A tryptophan, with its broad, flat indole ring, sits where a loop meets a strand in our target, a DUF1905 domain-containing protein from Alphaproteobacteria. What does such a surface ask of an 87-residue minibinder?

Target sequence: MSYSFTGRLWRWQGEAPASWIFVTLPGDIAFEIKCQVADRRAWGSVAVEARIGATAWHTSLFPEKAAGSYLLPIKASVRKTENLGDGDEATIELTVKG

Starting binder: MKYKATAVLENKGKKRELDLGIVEVTNDDEELEENVKEALKKAVPKFKDIFVVFMGVEPNSDYPVAFFIYDRDTGEAYFLLAKFEPQ

Co-folded model of the target and the binder:
């Protein structure tokens, strides 16, 4: 199952390094993914392939309980290749893996 | 290239200093992540199934190399701030 959305990159607040950049999934997409992966593993991380532009990588979605959603970490190599930083918007394609 | 690695592991405001031993640092993020993962599993035996993400470098920090750590067995997330020094 694949999903597409536009998300805004945000930097983890507080004393975290500037390099800690994430995207929060839209609530409707997060809900659909939760339904797809119900009863899988305890603690709910979801293996995905993510893509921004021409750059694809394997990663996981991590539960964000306060928002009722998932965090997607945007690693340094992806940000460098796609020239993205804190506050930028990106169109993200996710494929949930098995 | 092999470096002496030290780090601070943080979860929910609790910090723990770690000696990660000798870690090979490469320009390939996935290789670096795997090498750090193996060092972490040795240093923190409860880490059995973890995911490691290289998040970037903060040059003005004592521990400038940032990783996000997720423990798939417990659902706990950790922030790892590492320093790599030549031998």
């Amino acid at each position: 199952m694949s999903y597409s959305f536009t998300g805004r990159l945000w930097r983890w607040q507080g004393e975290a390094p500037a390099s800690w950049i994430f995207v929060t999934l839209p609530g409707d997409i997060a809900f659909e993914i939760k339904c797809q992966v119900a009863d899988r593993r305890a603690w709910g991380s979801v293996a995905v392939e993510a893509r921004i532009g021409a750059t694809a990588w394997h990663t996981s979605l991590f539960p964000e309980k306060a928002a009722g959603s998932y965090l997607l970490p945007i690693k340094a190599s992806v940000r460098k290749t796609e020239n993205l930083g804190d506050g930028d918007e990106a169109t993200i394609e996710l494929t949930v893996k098995g | 290239m092999k470096y002496k690695a030290t780090a601070v592991l943080e979860n929910k405001g609790k910090k723990r200093e770690l000696d990660l031993g000798i870690v090979e640092v490469t320009n390939d993020d996935e290789e670096l992540e795997e090498n750090v993962k193996e060092a972490l599993k040795k240093a923190v035996p409860k880490f059995k199934d973890i995911f490691v993400v290289f998040m970037g470098v903060e040059p003005n920090s004592d521990y400038p190399v940032a990783f996000f750590i997720y423990d798939r067995d417990t659902g706990e997330a950790y922030f790892l701030l590492a320093k790599f020094e030549p031998q």

Every structure and every effect on binding here is computed, not measured. Each variant makes one replacement in the template, the best design so far.

## Variant 1: V8->I

Problem. The starting binder has no reliable placement on the target, so V8, in its first strand, has no assignable contacts. Is V8->I predicted to bind worse?

Solution. No, about equally, and the template stays. The placement remains uncertain, and one extra methylene seems to matter little.

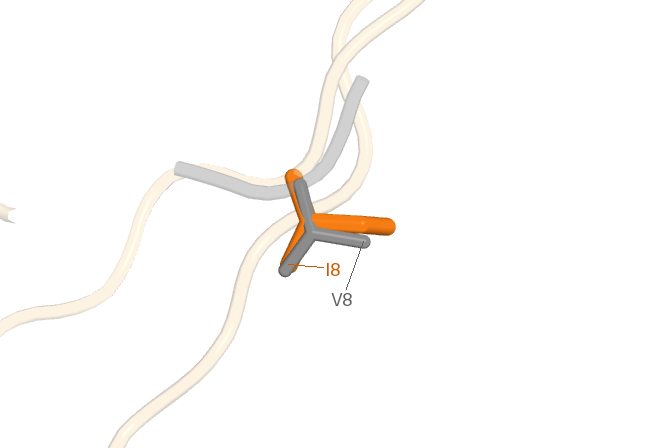
V8->I, with the old side chain gray and the new one orange; target residues, blue in other close-ups, are too distant to be drawn. Throughout, dashed lines are the polar contacts of just the one model drawn; the text goes by what most predictions agree on, which may be fewer bonds.

## Variant 2: F79->A

Problem. Binder F79, in the fifth strand, also has no established partner. Could you say whether F79->A, which removes its ring, is favourable?

Solution. It is predicted to be neutral and is not kept. A79 rests against target W20, but that contact brings no evident advantage.

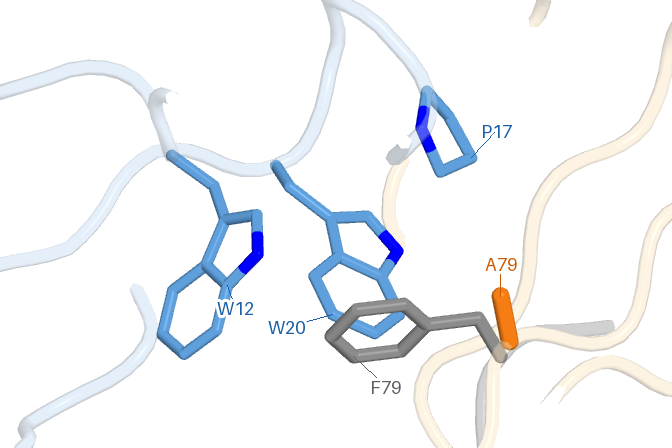
F79->A, with target W12, P17 and W20.

## Variant 3: F68->L

Problem. Binder F68 lies in the fourth strand, its contacts unresolved. After F68->L, aromatic to aliphatic, how well should the design bind?

Solution. Less well than before, the prediction says. Neither version docks convincingly, so contacts cannot explain the loss.

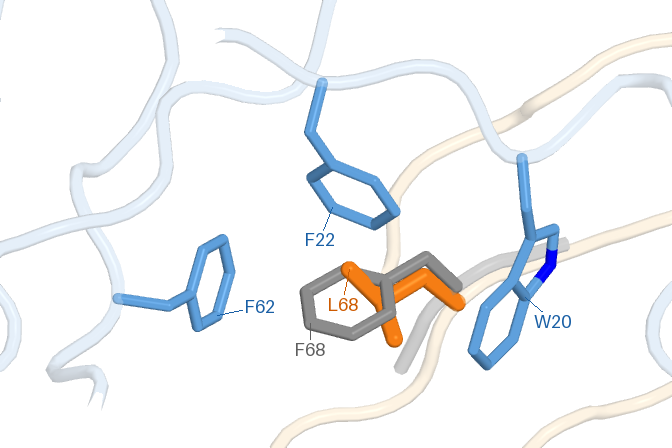
F68->L, with target W20, F22 and F62.

## Variant 4: Y70->N

Problem. Binder Y70 shares that strand and that uncertainty. If the template acquires Y70->N, which way does binding move?

Solution. Downward, as modelled. The binder still finds no definite position, so we can only guess that a small amide offers less useful surface than a phenol ring.

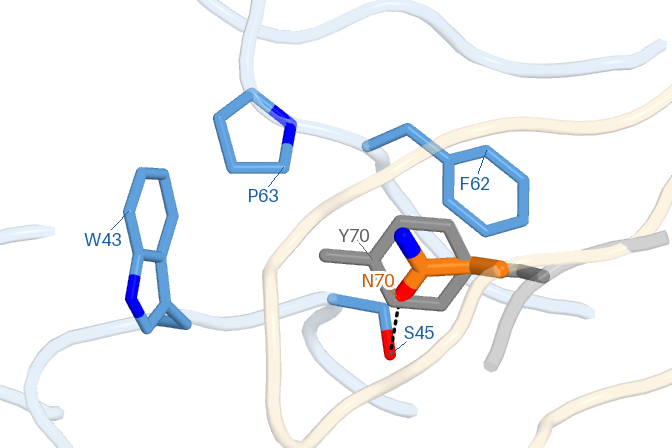
Y70->N, with target W43, S45, F62 and P63.

## Variant 5: M55->K

Problem. Binder M55, in the third strand, has no dependable contacts in this template. Is M55->K an upgrade or a downgrade?

Solution. A predicted downgrade, with the docking still unsettled. Lysine is long and flexible like methionine, so its charge may be the difficulty.

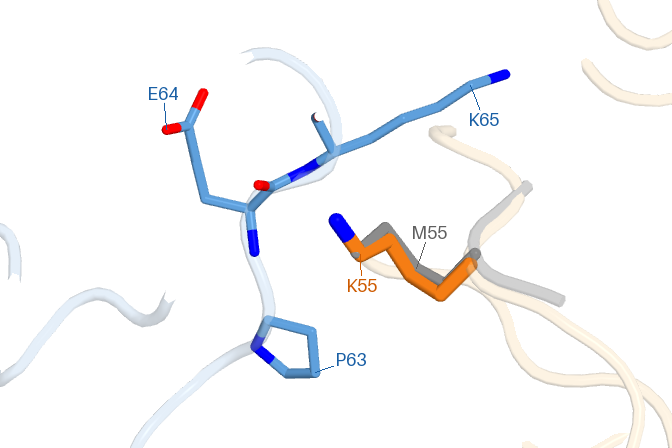
M55->K, with the old binder laid onto the new pose beside target P63, E64 and K65.

## Variant 6: M55->H

Problem. Take the same methionine, its partners still unknown, and substitute an imidazole ring. Is M55->H expected to bind worse?

Solution. Yes, worse, again without a trustworthy placement. Histidine and lysine are both more polar than methionine, which may be unwelcome here.

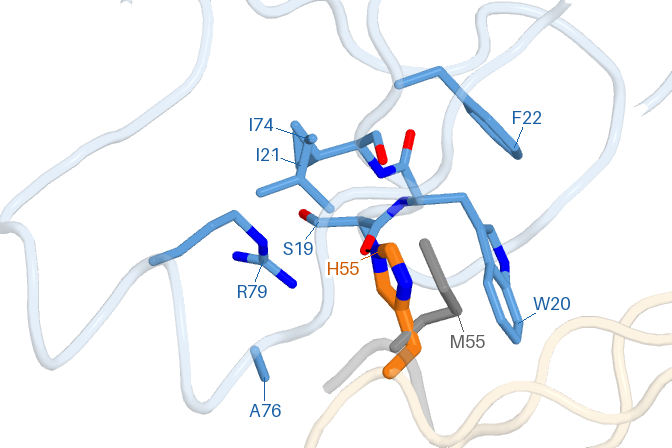
M55->H, with target residues including S19, W20, F22 and A76.

## Variant 7: F51->N

Problem. The template is still the starting binder, where F51, in the third strand, has no defined contacts. Is F51->N a favourable change?

Solution. Yes, the predicted gain is large, and this becomes the template. The binder now docks clearly, with N51 hydrogen-bonding to target S45 and lying against target F62. A compact amide probably suits the serine hydroxyl better than a bulky ring does.

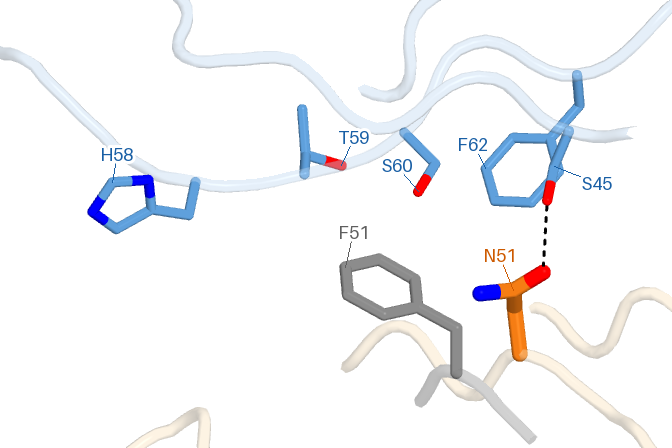
F51->N, with target S45, H58, T59, S60 and F62.

## Variant 8: M1->G

Problem. M1 begins the binder's first strand and makes no lasting contact with the target. After M1->G, how well should the design bind?

Solution. Better than before, by prediction, so G1 joins N51 in the template. G1 makes no lasting contact either, but binder E58 now meets target S19, hydrogen-bonding to its backbone and side chain. The benefit is presumably indirect, by a route the contacts do not reveal.

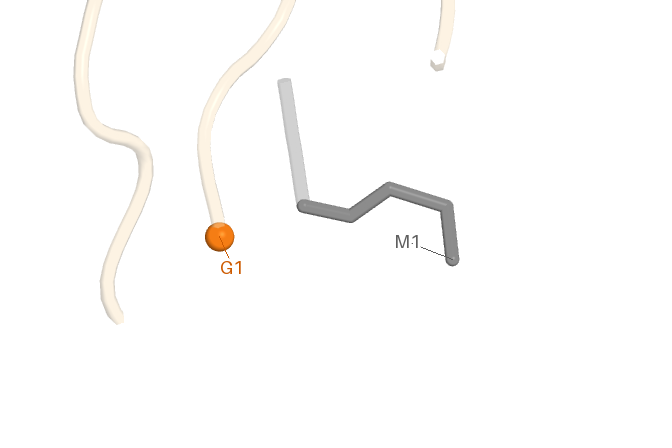
M1->G, with no target residue near enough to be drawn.

## Variant 9: R72->N

Problem. R72, in a binder loop, forms a salt bridge with target D39 and hydrogen-bonds to the backbone and side chain of target S45. It also sits near the positive target R41. With R72->N, which way would binding move?

Solution. Probably nowhere; the prediction stays flat, and R72 remains. N72 keeps the S45 bonds and adds one from its backbone to R41, while binder N51 gains one to target S60. These gains and the relief of repulsion may offset the lost salt bridge.

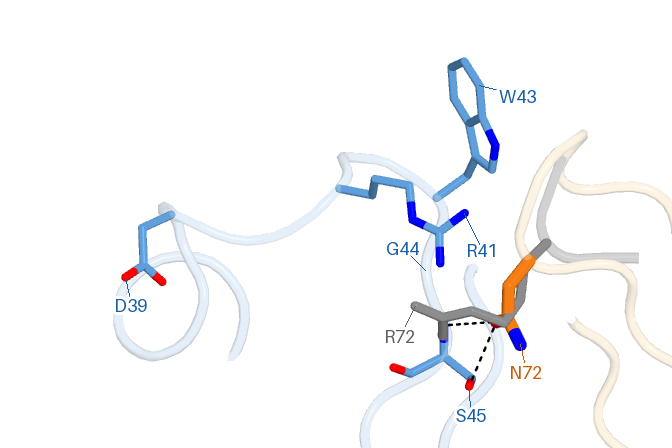
R72->N, with target D39, R41, W43, G44 and S45.

## Variant 10: E58->D

Problem. Binder loop residue E58 lies against target A18 and S19 and hydrogen-bonds to that serine's backbone and hydroxyl. Is E58->D an upgrade or a downgrade?

Solution. A computed downgrade. D58 only grazes S19, and the hydrogen bonds disappear. The charge is unchanged, so the shorter reach is the likely cause.

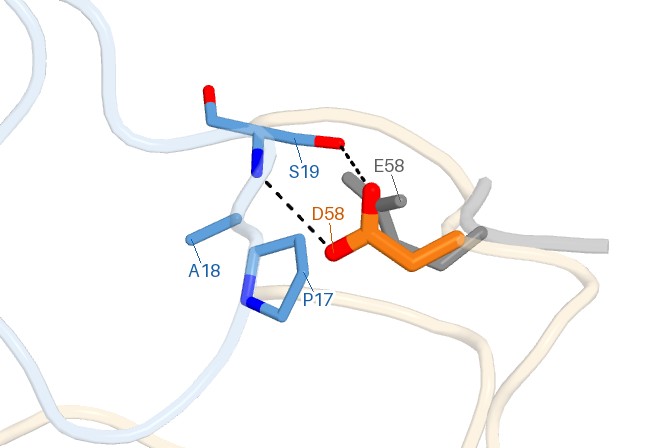
E58->D, with target P17, A18 and S19.

## Variant 11: T74->A

Problem. T74, in a binder loop, just brushes target W43. Is T74->A predicted to bind worse?

Solution. Yes, far worse. A74 brushes W43 too, so the contacts leave this unexplained. Perhaps threonine helps shape the loop carrying binder R72.

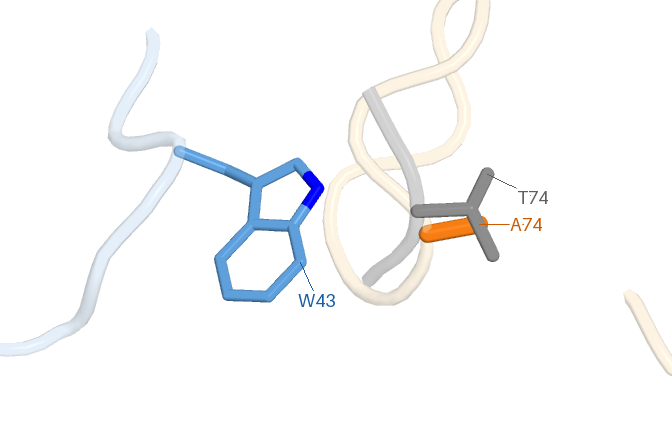
T74->A, with target W43.

## Variant 12: E58->N

Problem. Return to binder E58, which touches target A18 and hydrogen-bonds to target S19. Would you call E58->N favourable?

Solution. No, it is modelled as unfavourable. N58 holds no persistent contact, and binder D73 loses its salt bridge with target R41. Asparagine and aspartate differ in charge but are both shorter than glutamate, which again suggests that length matters.

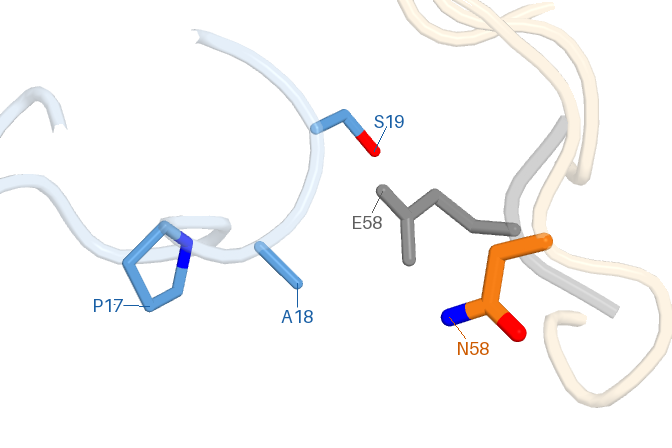
E58->N, with target P17, A18 and S19.

## Variant 13: M55->W

Problem. In the current template, binder M55 nestles against target W20 and P73, and its backbone hydrogen-bonds to that of target A76. After M55->W, how well should the design bind?

Solution. Far less well, according to the prediction, and the binder loses its defined placement. Tryptophan is probably too bulky. Together with lysine and histidine, tried before the binder docked clearly, it suggests a need for a slender, nonpolar side chain.

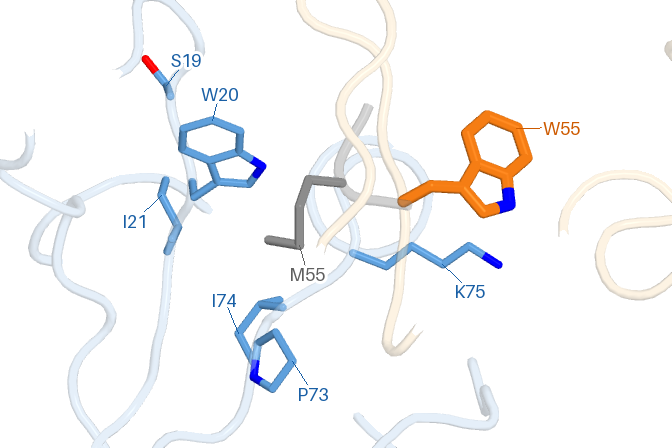
M55->W, with target S19, W20, I21, P73, I74 and K75.

## Variant 14: S61->L

Problem. S61 occupies a binder loop without consistently reaching the target. Suppose the template acquires S61->L: where does binding go?

Solution. Upward, as computed, and L61 is carried forward. It settles against target P17, whose nonpolar ring plausibly suits leucine better than a short, polar serine.

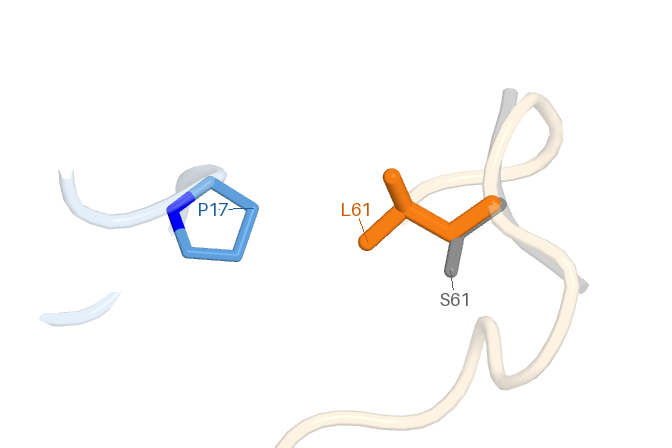
S61->L, with target P17.

## Variant 15: D29->F

Problem. D29, in the binder's first helix, forms a salt bridge with target K75. Is D29->F an upgrade or a downgrade?

Solution. A large predicted downgrade. F29 merely skims target S77, and a new contact between binder E58 and target P17 does not compensate. Losing the charge pair probably accounts for the drop.

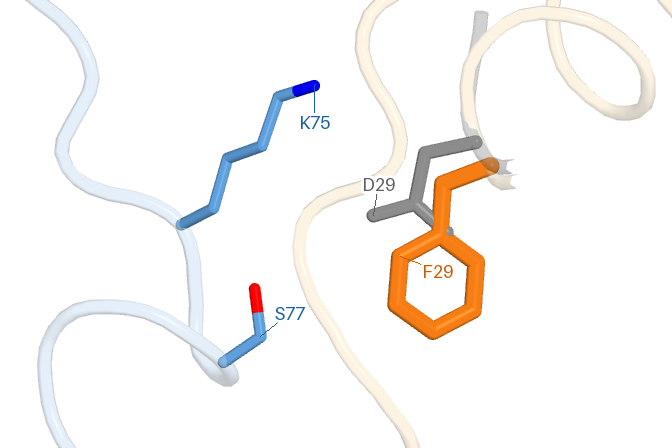
D29->F, with target K75 and S77.

## Variant 16: A66->E

Problem. Binder A66, in the fourth strand, sets its methyl group against target W20. Is A66->E expected to bind worse?

Solution. Yes, much worse. E66 hydrogen-bonds to target S19 instead, and target W20 loses both its contact with binder L81 and its hydrogen bond to the backbone of binder F67. New contacts form, binder F68 with W20 and binder F79 with target A16, while binder E10 approaches the like-charged target E15. The larger, charged side chain seems to disturb the whole fit around W20.

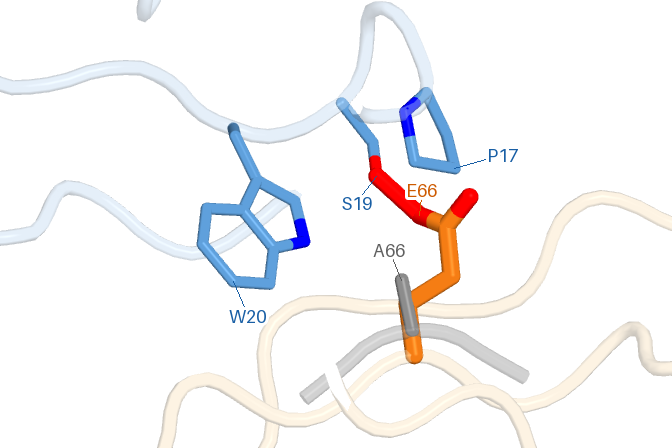
A66->E, with target P17, S19 and W20.

## What the target asks of a binder

The best design is variant 14, carrying M1->G/F51->N/S61->L. It is predicted to bind far better than the start, with a confidently modelled interface.

Final binder: GKYKATAVLENKGKKRELDLGIVEVTNDDEELEENVKEALKKAVPKFKDINVVFMGVEPNLDYPVAFFIYDRDTGEAYFLLAKFEPQ

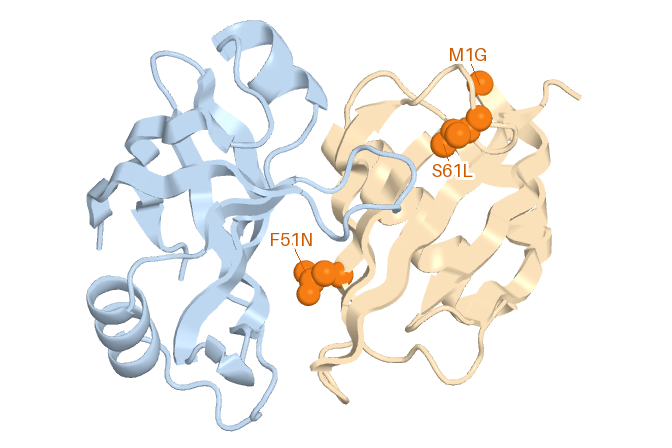
The whole final complex, with the target pale blue, the binder pale orange and the side chains that differ from the start as orange spheres.

The predictions favor a nonpolar cradle for target W20, built from binder M55, A66, F79 and L81 and supported by backbone hydrogen bonds from M55 to target A76 and from F67 to W20. Position 55 appears to need a slender, nonpolar side chain, and position 66 a small, uncharged one. Around target F62, they favor a compact polar residue at binder 51, bonding to target S45, alongside V53 and the aromatic F68 and Y70, although those rings are tested only before the binder docks clearly.

Toward the edges, the predictions favor an acid at binder 29 facing target K75, glutamate's reach at 58 for target S19, and leucine at 61 against target P17. Binder position 72 accepts arginine or asparagine, while G1 and T74 are preferred for reasons their own contacts do not show. The changes to avoid are charge or bulk at 55 and 66, a shorter side chain at 58, alanine at 74, and loss of the salt bridge at 29.